A minibinder and its variants against ScpB

The starting design is a 65-residue, three-helix minibinder set against ScpB, a subunit of the SMC-Scp complex, from the Patescibacteria group.

Target sequence: MLKSKIEAILFMSGEPVGAARFAKILGVKIGAVESALEELKSDYAGRGIRLIRHNDAWQLGTAPEASDAIESLVKSEFSDELSKAALEVLSIIAYKGPLTRTEIEYIRGVNSSFILRSLLLRGLIERMENPKDARSYLYRVSVDFIKHLGLENIGELPEWESFHKAPVPAPEDEKSIEADAANHNKNPAA

Starting binder sequence: MTKKEKTTKQANEIVDEIVNGPGKIKLSELYENAKRRAKDDPDLDPKKIVAAVFNVKFIRVLEKN

Folding the sequences together gives this model.
Amino acid sequence: MLKSKIEAILFMSGEPVGAARFAKILGVKIGAVESALEELKSDYAGRGIRLIRHNDAWQLGTAPEASDAIESLVKSEFSDELSKAALEVLSIIAYKGPLTRTEIEYIRGVNSSFILRSLLLRGLIERMENPKDARSYLYRVSVDFIKHLGLENIGELPEWESFHKAPVPAPEDEKSIEADAANHNKNPAA
Amino acid sequence: MTKKEKTTKQANEIVDEIVNGPGKIKLSELYENAKRRAKDDPDLDPKKIVAAVFNVKFIRVLEKN
Repeated sequence: MLKSKIEAILFMSGEPVGAARFAKILGVKIGAVESALEELKSDYAGRGIRLIRHNDAWQLGTAPEASDAIESLVKSEFSDELSKAALEVLSIIAYKGPLTRTEIEYIRGVNSSFILRSLLLRGLIERMENPKDARSYLYRVSVDFIKHLGLENIGELPEWESFHKAPVPAPEDEKSIEADAANHNKNPAA
Repeated sequence: MTKKEKTTKQANEIVDEIVNGPGKIKLSELYENAKRRAKDDPDLDPKKIVAAVFNVKFIRVLEKN
């Protein structure tokens, strides 16, 4: 039970998570969290997904053996083709950016880490430091995206000013983000 | 039908083709598609159709959520 909750949080997180943070979120002793993390790491041995410890934090990542397959997948995203998901994320960022990954995921209801990386590699969006929170990045559309649309500025999108000024639906504070992250595992029904 | 309504109709058709088709579209092909749709209609502007695609997609995201 504890191990599966930790795994779910790791899956939804885009960044490494420390044992103390798990203990706080889950209301358990840090020693129990650390034992569960070591067991979980052992359970991932030999799989394409691994549990990695880095600077006393833990993160799911792809196995080193899968790196050529992952690179091939990433290179296929260098084509000028846009997936349904890429169009969706681009539209959100175009109208509401700059946004954090968490804000984008809240609007979408699904993990967006892979799509954001793909759009960054294509140069259609850019990442910048968040002046409110150095632990997160802001995403905005690039000049190249605007040029692809044949626009001189992003404000030329239909209803841009109206939608851009509307409040972003987001968690009230940083503490509620973890609860929303746990909910991001839910399948976004079509 | 107003120019805006015509533009929105074309943008909706393009988004439907993306959703119902192979699920991918090239940005260069998006503009060429819009040019074809605007070809004999002076009320349609290909650039406005392309911009409306992102508007339509954003609105559909809001409607799903």

The binder's third helix lies against the target's helical stretch from L87 to K96 and reaches target residues L149, P158 and F163. A binder loop, G23 to K26, runs beside the target's D80 to K84 and makes backbone hydrogen bonds there. Throughout, residues numbered up to 65 are the binder's and higher numbers are the target's. All structures and binding effects here come from prediction, and none from measurement. Each mutant is built on and compared with the current lead, the best design so far.

1. Binder F54 sits among the target's L87, L90, S91, F145 and L149, and L62 rests on F163. F to Q at position 54 with L to V at position 62: keep or toss? Toss; predicted binding is far worse. The mutant cannot be placed on the target with confidence. Putting a polar amide in a mostly hydrophobic pocket is a plausible cause, though the two changes cannot be judged separately.

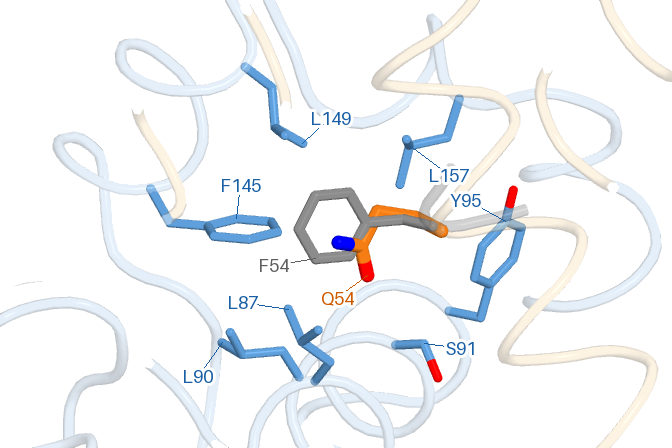
F to Q at position 54, with the old side chain gray, the new one orange, and target residues including L87, L90, F145 and L149 blue. Throughout, dashed lines are the polar contacts of just the one model drawn; some don't hold up in repeat predictions, and the text doesn't count them.

2. Binder I18, in the first helix, only grazes the target's K84 and L87. Is binding gained or reduced with I to D at position 18? Reduced, by prediction. D18 still brushes K84, but elsewhere F54 loses its backbone hydrogen bond to S91 and K57 its salt bridge with E88. A charge in place of this hydrophobic side chain may disturb how the binder's helices sit.

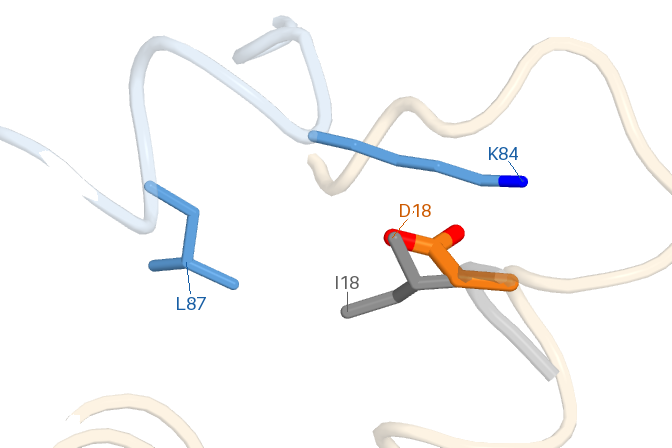
I to D at position 18, near target K84 and L87.

3. Binder Y31, in the second helix, has no lasting contact with the target. Does Y to H at position 31 strengthen the binder's hold? Yes, modelled binding is stronger, and this mutant becomes the current lead. H31 hydrogen-bonds to the backbone of the target's H148 and lies against L149, although the K57 salt bridge with E88 is lost. The smaller ring probably puts a hydrogen-bonding nitrogen where the target's backbone can use it.

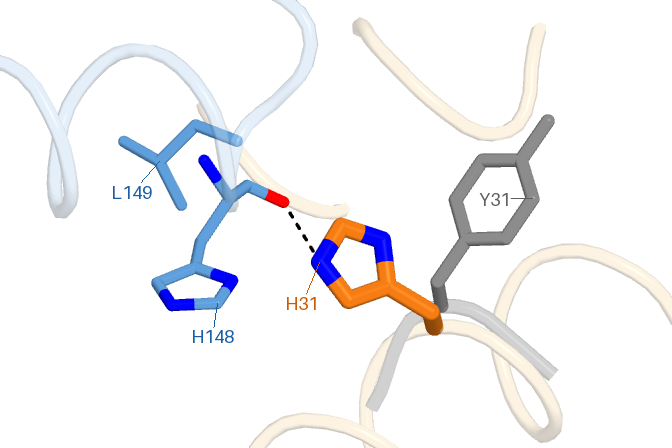
Y to H at position 31, beside target H148 and L149.

4. Binder I59 and L62, in the third helix, both lean on the target's F163. With I to L at position 59 and L to E at position 62, does the mutant bind more tightly or more loosely? Far more loosely, the prediction says. L59 still meets F163, but E62 has no steady partner, and N55 loses its hydrogen bond to E159. A carboxylate is probably ill suited to this aromatic patch, but the change at position 59 may share the blame.

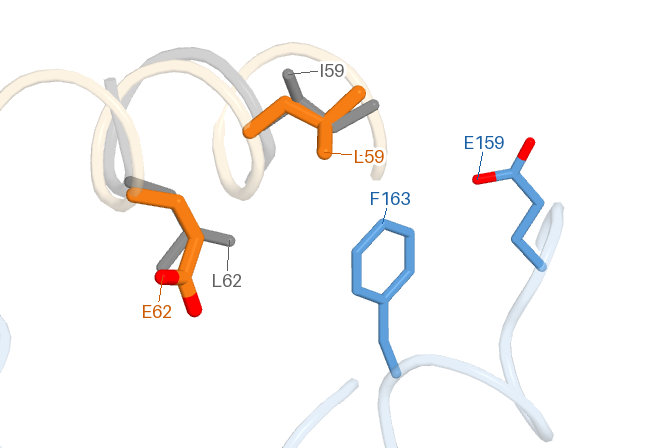
I to L at position 59 and L to E at position 62, with target E159 and F163.

5. The binder's last residue, N65, hydrogen-bonds to the backbone of the target's I107. What is the predicted effect on binding of N to V at position 65? Negative. V65 makes only glancing contact with I107. The chain end may prefer a polar side chain to a branched, nonpolar one.

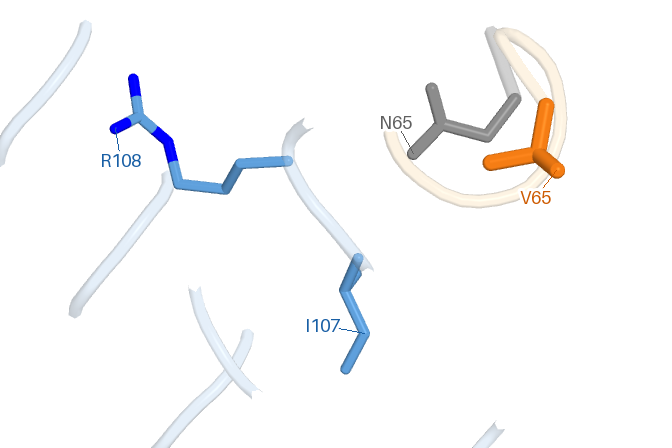
N to V at position 65, near target I107 and R108.

6. Binder N55, in the third helix, hydrogen-bonds to the target's Y95, E159 and the backbone of P158, while resting against Y95 and P158. Does N to A at position 55 make a better binder? No, computed binding is about the same, so N55 stays. A55 keeps the packing and gives up the hydrogen bonds. Those bonds may be worth little more than the ones the same groups would make with water.

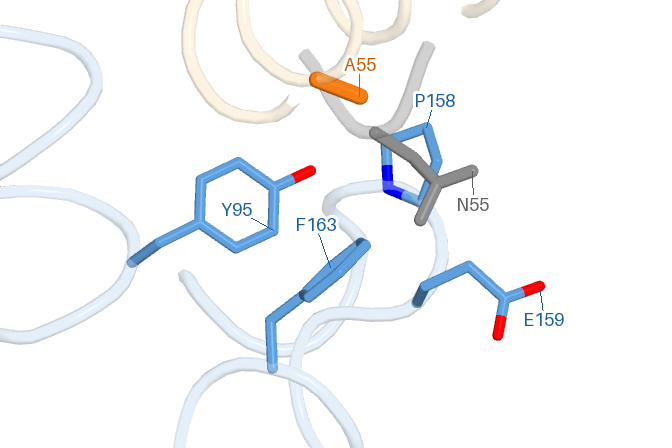
N to A at position 55, with target Y95, P158, E159 and F163.

7. Binder K57, in the third helix, lies across the target's L87, E88 and S91. Is K to M at position 57 one to keep or toss? Keep; predicted binding improves greatly, and the mutant becomes the current lead. M57 contacts L87 and E88. Elsewhere, V19 trades a backbone hydrogen bond to K84 for packing, K24 gains a salt bridge with E81, K64 comes near the like-charged K84, and L27 leaves L124. Lysine had no salt bridge in the previous lead, so methionine probably covers this surface without the cost of partly burying an unpaired charge.

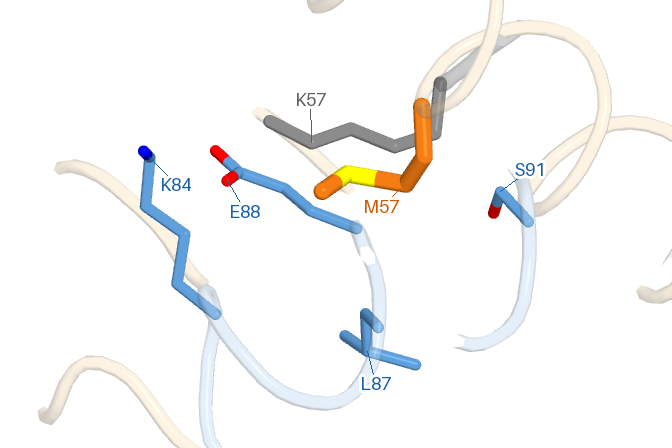
K to M at position 57, with target K84, L87, E88 and S91.

8. Binder N55 now hydrogen-bonds to the target's Y95 and the backbone of P158, and also rests on P158. Is binding gained or reduced with N to G at position 55? Neither; it is predicted to stay about level, and the current lead stands. G55 hardly reaches Y95, and L62 comes off F163. Meanwhile K4 gains a salt bridge with E159 and N65 a hydrogen bond to the R108 backbone, which may offset the losses.

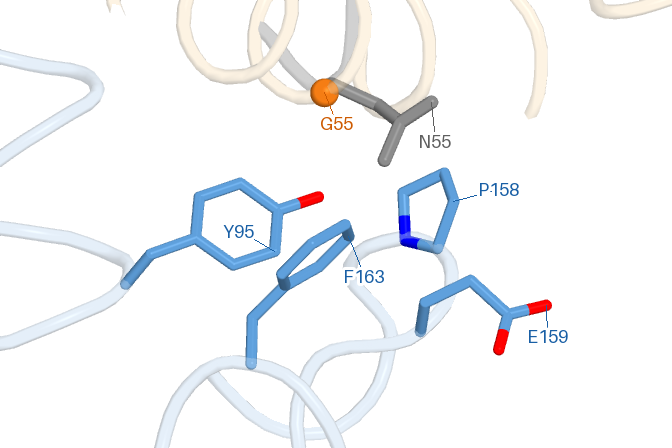
N to G at position 55, with target Y95, P158, E159 and F163.

9. Binder V61, in the third helix, fits against the target's E88 and I92. Does V to W at position 61 strengthen the hold? No, modelled binding gets weaker. W61 keeps both partners and adds I107 and P169, while L27 regains L124. These added contacts do not explain the loss; the bulky ring may simply fit awkwardly.

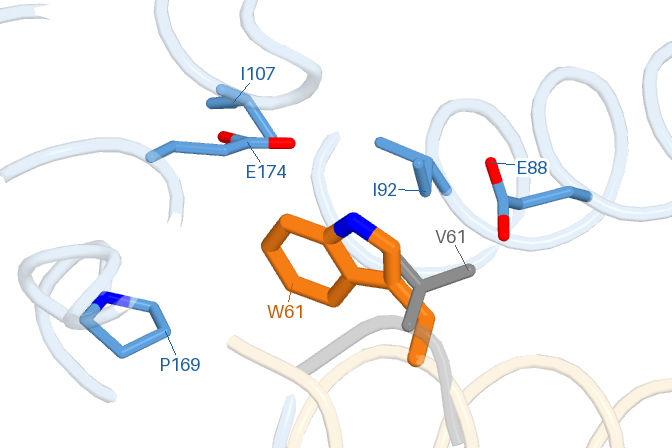
V to W at position 61, with target residues including E88, I92, I107 and P169.

10. Binder K26 touches the target's D80 and E81, while K64 forms a salt bridge with E88 and lies near K84. With K to S at position 26 and K to R at position 64, is binding tighter or looser? Tighter, by prediction, and both changes enter the current lead. S26 keeps the same neighbours. R64 keeps the salt bridge and sits near two positive target residues, K84 and R108. The contacts offer no clear explanation, and neither change can be credited alone.

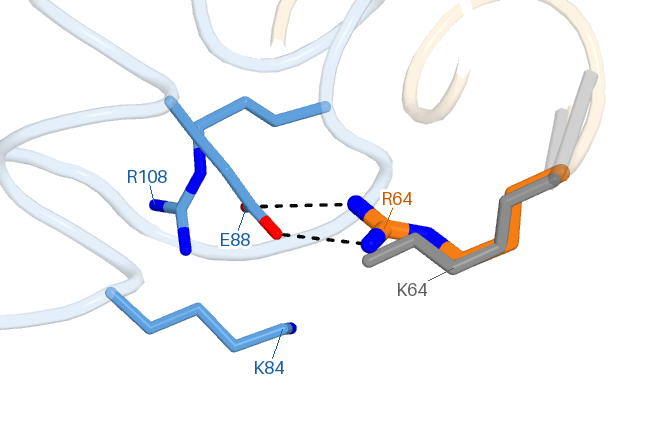
K to R at position 64, with target K84, E88 and R108.

11. Binder L27, in the second helix, nestles against the target's L82, L124 and H148. What is the expected effect on binding of L to Y at position 27? Neutral, so L27 stays. Y27 keeps those partners and adds a backbone-to-backbone hydrogen bond with D80. The site seems to accept either an aliphatic or an aromatic side chain.

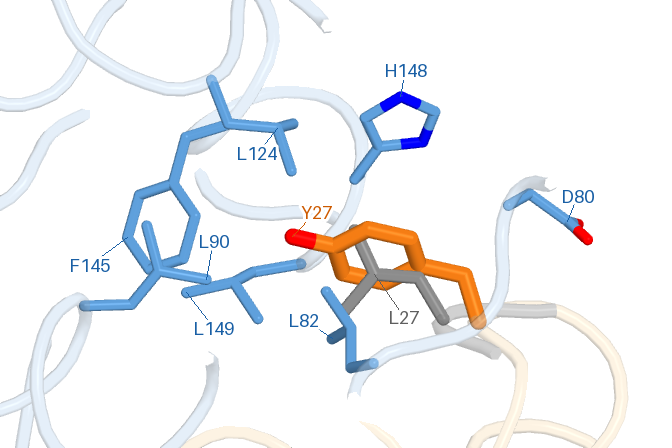
L to Y at position 27, with target residues including D80, L82, L124 and H148.

12. Binder F58, in the third helix, is surrounded by the target's S91, I92, Y95, K96 and F163. Does F to Y at position 58 make a better binder? No, it is predicted to be much the same, and F58 stays. Y58 touches the same residues, suggesting that the ring does the packing and the hydroxyl adds little.

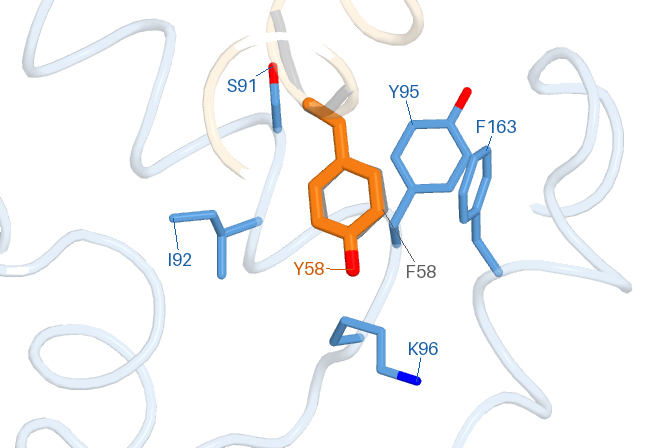
F to Y at position 58, among target S91, I92, Y95, K96 and F163.

13. Binder M57 lies on the target's L87 and E88. M to R at position 57: keep or toss? Toss; computed binding worsens. R57 touches L87, E88 and S91 and makes a salt bridge with E88. Elsewhere K24 picks up L82 and V53 picks up L87, while S26 loses E81, V61 loses I107 and R64 parts from R108. As with lysine, a positive charge beside L87 seems costly, here even with a salt bridge to offset it.

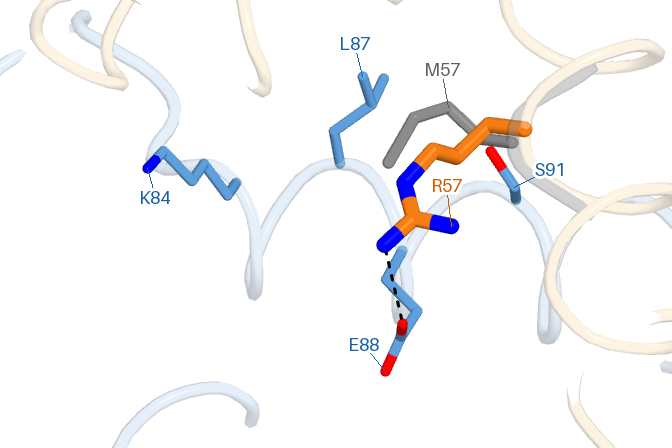
M to R at position 57, with target K84, L87, E88 and S91.

14. Binder K24, in the loop, rests against the target's E81. Does K to R at position 24 strengthen the hold? No, predicted binding stays roughly where it was, and K24 is retained. R24 adds salt bridges with E77 and E81 and a hydrogen bond to the E81 backbone, but also approaches the target's R122. Repulsion there, along with competition from water, may cancel the benefit.

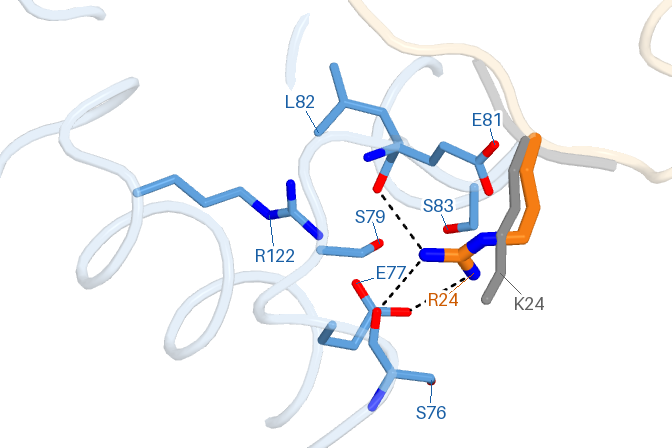
K to R at position 24, with target residues including E77, E81 and R122.

15. Binder D16, in the first helix, has no regular partner on the target. Does D to K at position 16 make binding tighter or looser? Neither; the mutant is expected to bind about as well, and D16 stays. K16 finds no steady partner either, which probably explains why reversing the charge matters so little.

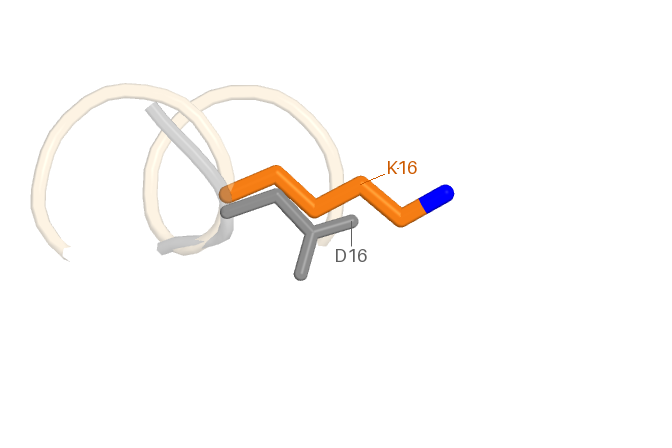
D to K at position 16, with no target residue close enough to draw.

16. Binder N65 now hydrogen-bonds to the target's backbone at I107 and R108. What is the modelled effect on binding of N to K at position 65? Neutral, and N65 stays. K65 lies against I107 without those hydrogen bonds, so they appear replaceable. Set beside the valine mutant, this suggests that a polar or long, flexible side chain suits the chain end.

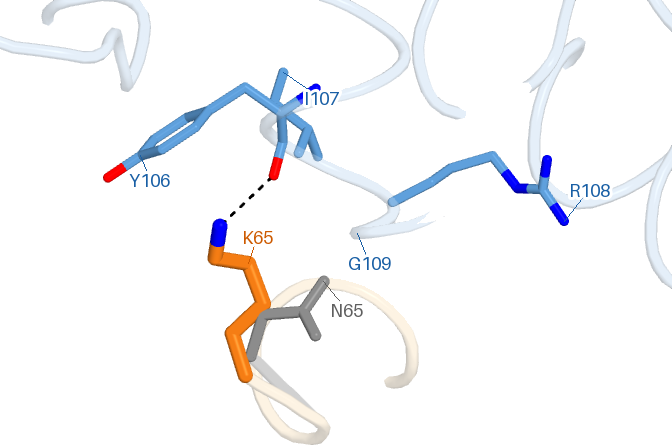
N to K at position 65, with target Y106, I107, R108 and G109.

17. In the third helix, binder A51 skims the target's L157 and P158, and A52 skims P158. Do A to Q at position 51 and A to T at position 52 make a better binder? No, predicted binding is about the same, and neither is kept. Q51 hydrogen-bonds to the L149 backbone and contacts L151, L157 and P158, while T52 only brushes P158. Any gain may be balanced by the loss of helix-favouring alanines.

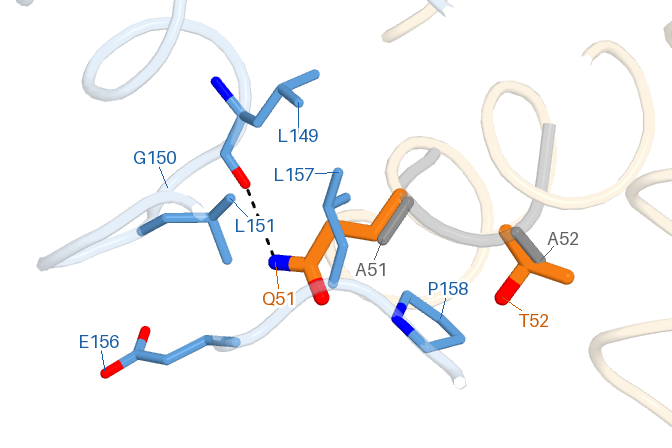
A to Q at position 51 and A to T at position 52, with target residues including L149, L151, L157 and P158.

18. Binder G23 makes a backbone-to-backbone hydrogen bond with the target's K84, and M57 lies on L87 and E88. G to L at position 23 with M to P at position 57: keep or toss? Either; computed binding is about unchanged, so the current lead stands. L23 has no stable contact, and P57 touches only L87. I18 gains L82 and S83, L27 exchanges L82 for F145, S26 loses E81, and F54 no longer packs against S91. Proline usually strains a helix, so the result is surprising. The repacking may compensate, but the contacts do not settle the matter.

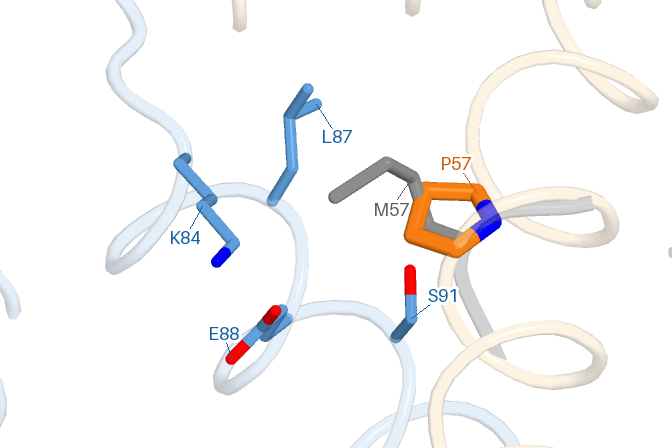
M to P at position 57, with target K84, L87, E88 and S91.

The best design overall is mutant 10, which carries Y to H at position 31, K to M at position 57, K to S at position 26 and K to R at position 64. It is predicted to bind far better than the starting design, and its interface is modelled with confidence.

Final binder sequence: MTKKEKTTKQANEIVDEIVNGPGKISLSELHENAKRRAKDDPDLDPKKIVAAVFNVMFIRVLERN

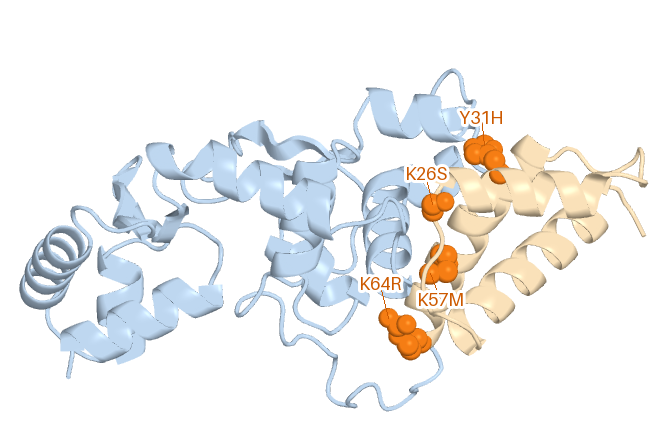
The whole final complex, with the target pale blue, the binder pale orange and the side chains that differ from the start as orange spheres.

The predictions favour a binder whose third helix presents a largely hydrophobic face to this target. That means phenylalanine at position 54 for the pocket around the target's L87, L90, F145 and L149, an aromatic ring at 58, compact valine at 61, and nonpolar side chains at 59 and 62 beside F163. The evidence for positions 54, 59 and 62 comes only from paired changes. Position 57 does best uncharged, despite the target's nearby E88, and methionine there gives the largest predicted gain.

Around that face, the predictions favour histidine at 31, reaching the target's H148 backbone, and serine at 26 together with arginine at 64. Position 27 takes leucine or tyrosine, and position 65 asparagine or lysine. Positions 16, 24, 51, 52 and 55 tolerate the changes tried, even when hydrogen bonds come or go. The choices to avoid are a positive charge at 57, aspartate at 18, tryptophan at 61, valine at 65 and, probably, polar or charged replacements at 54 and 62.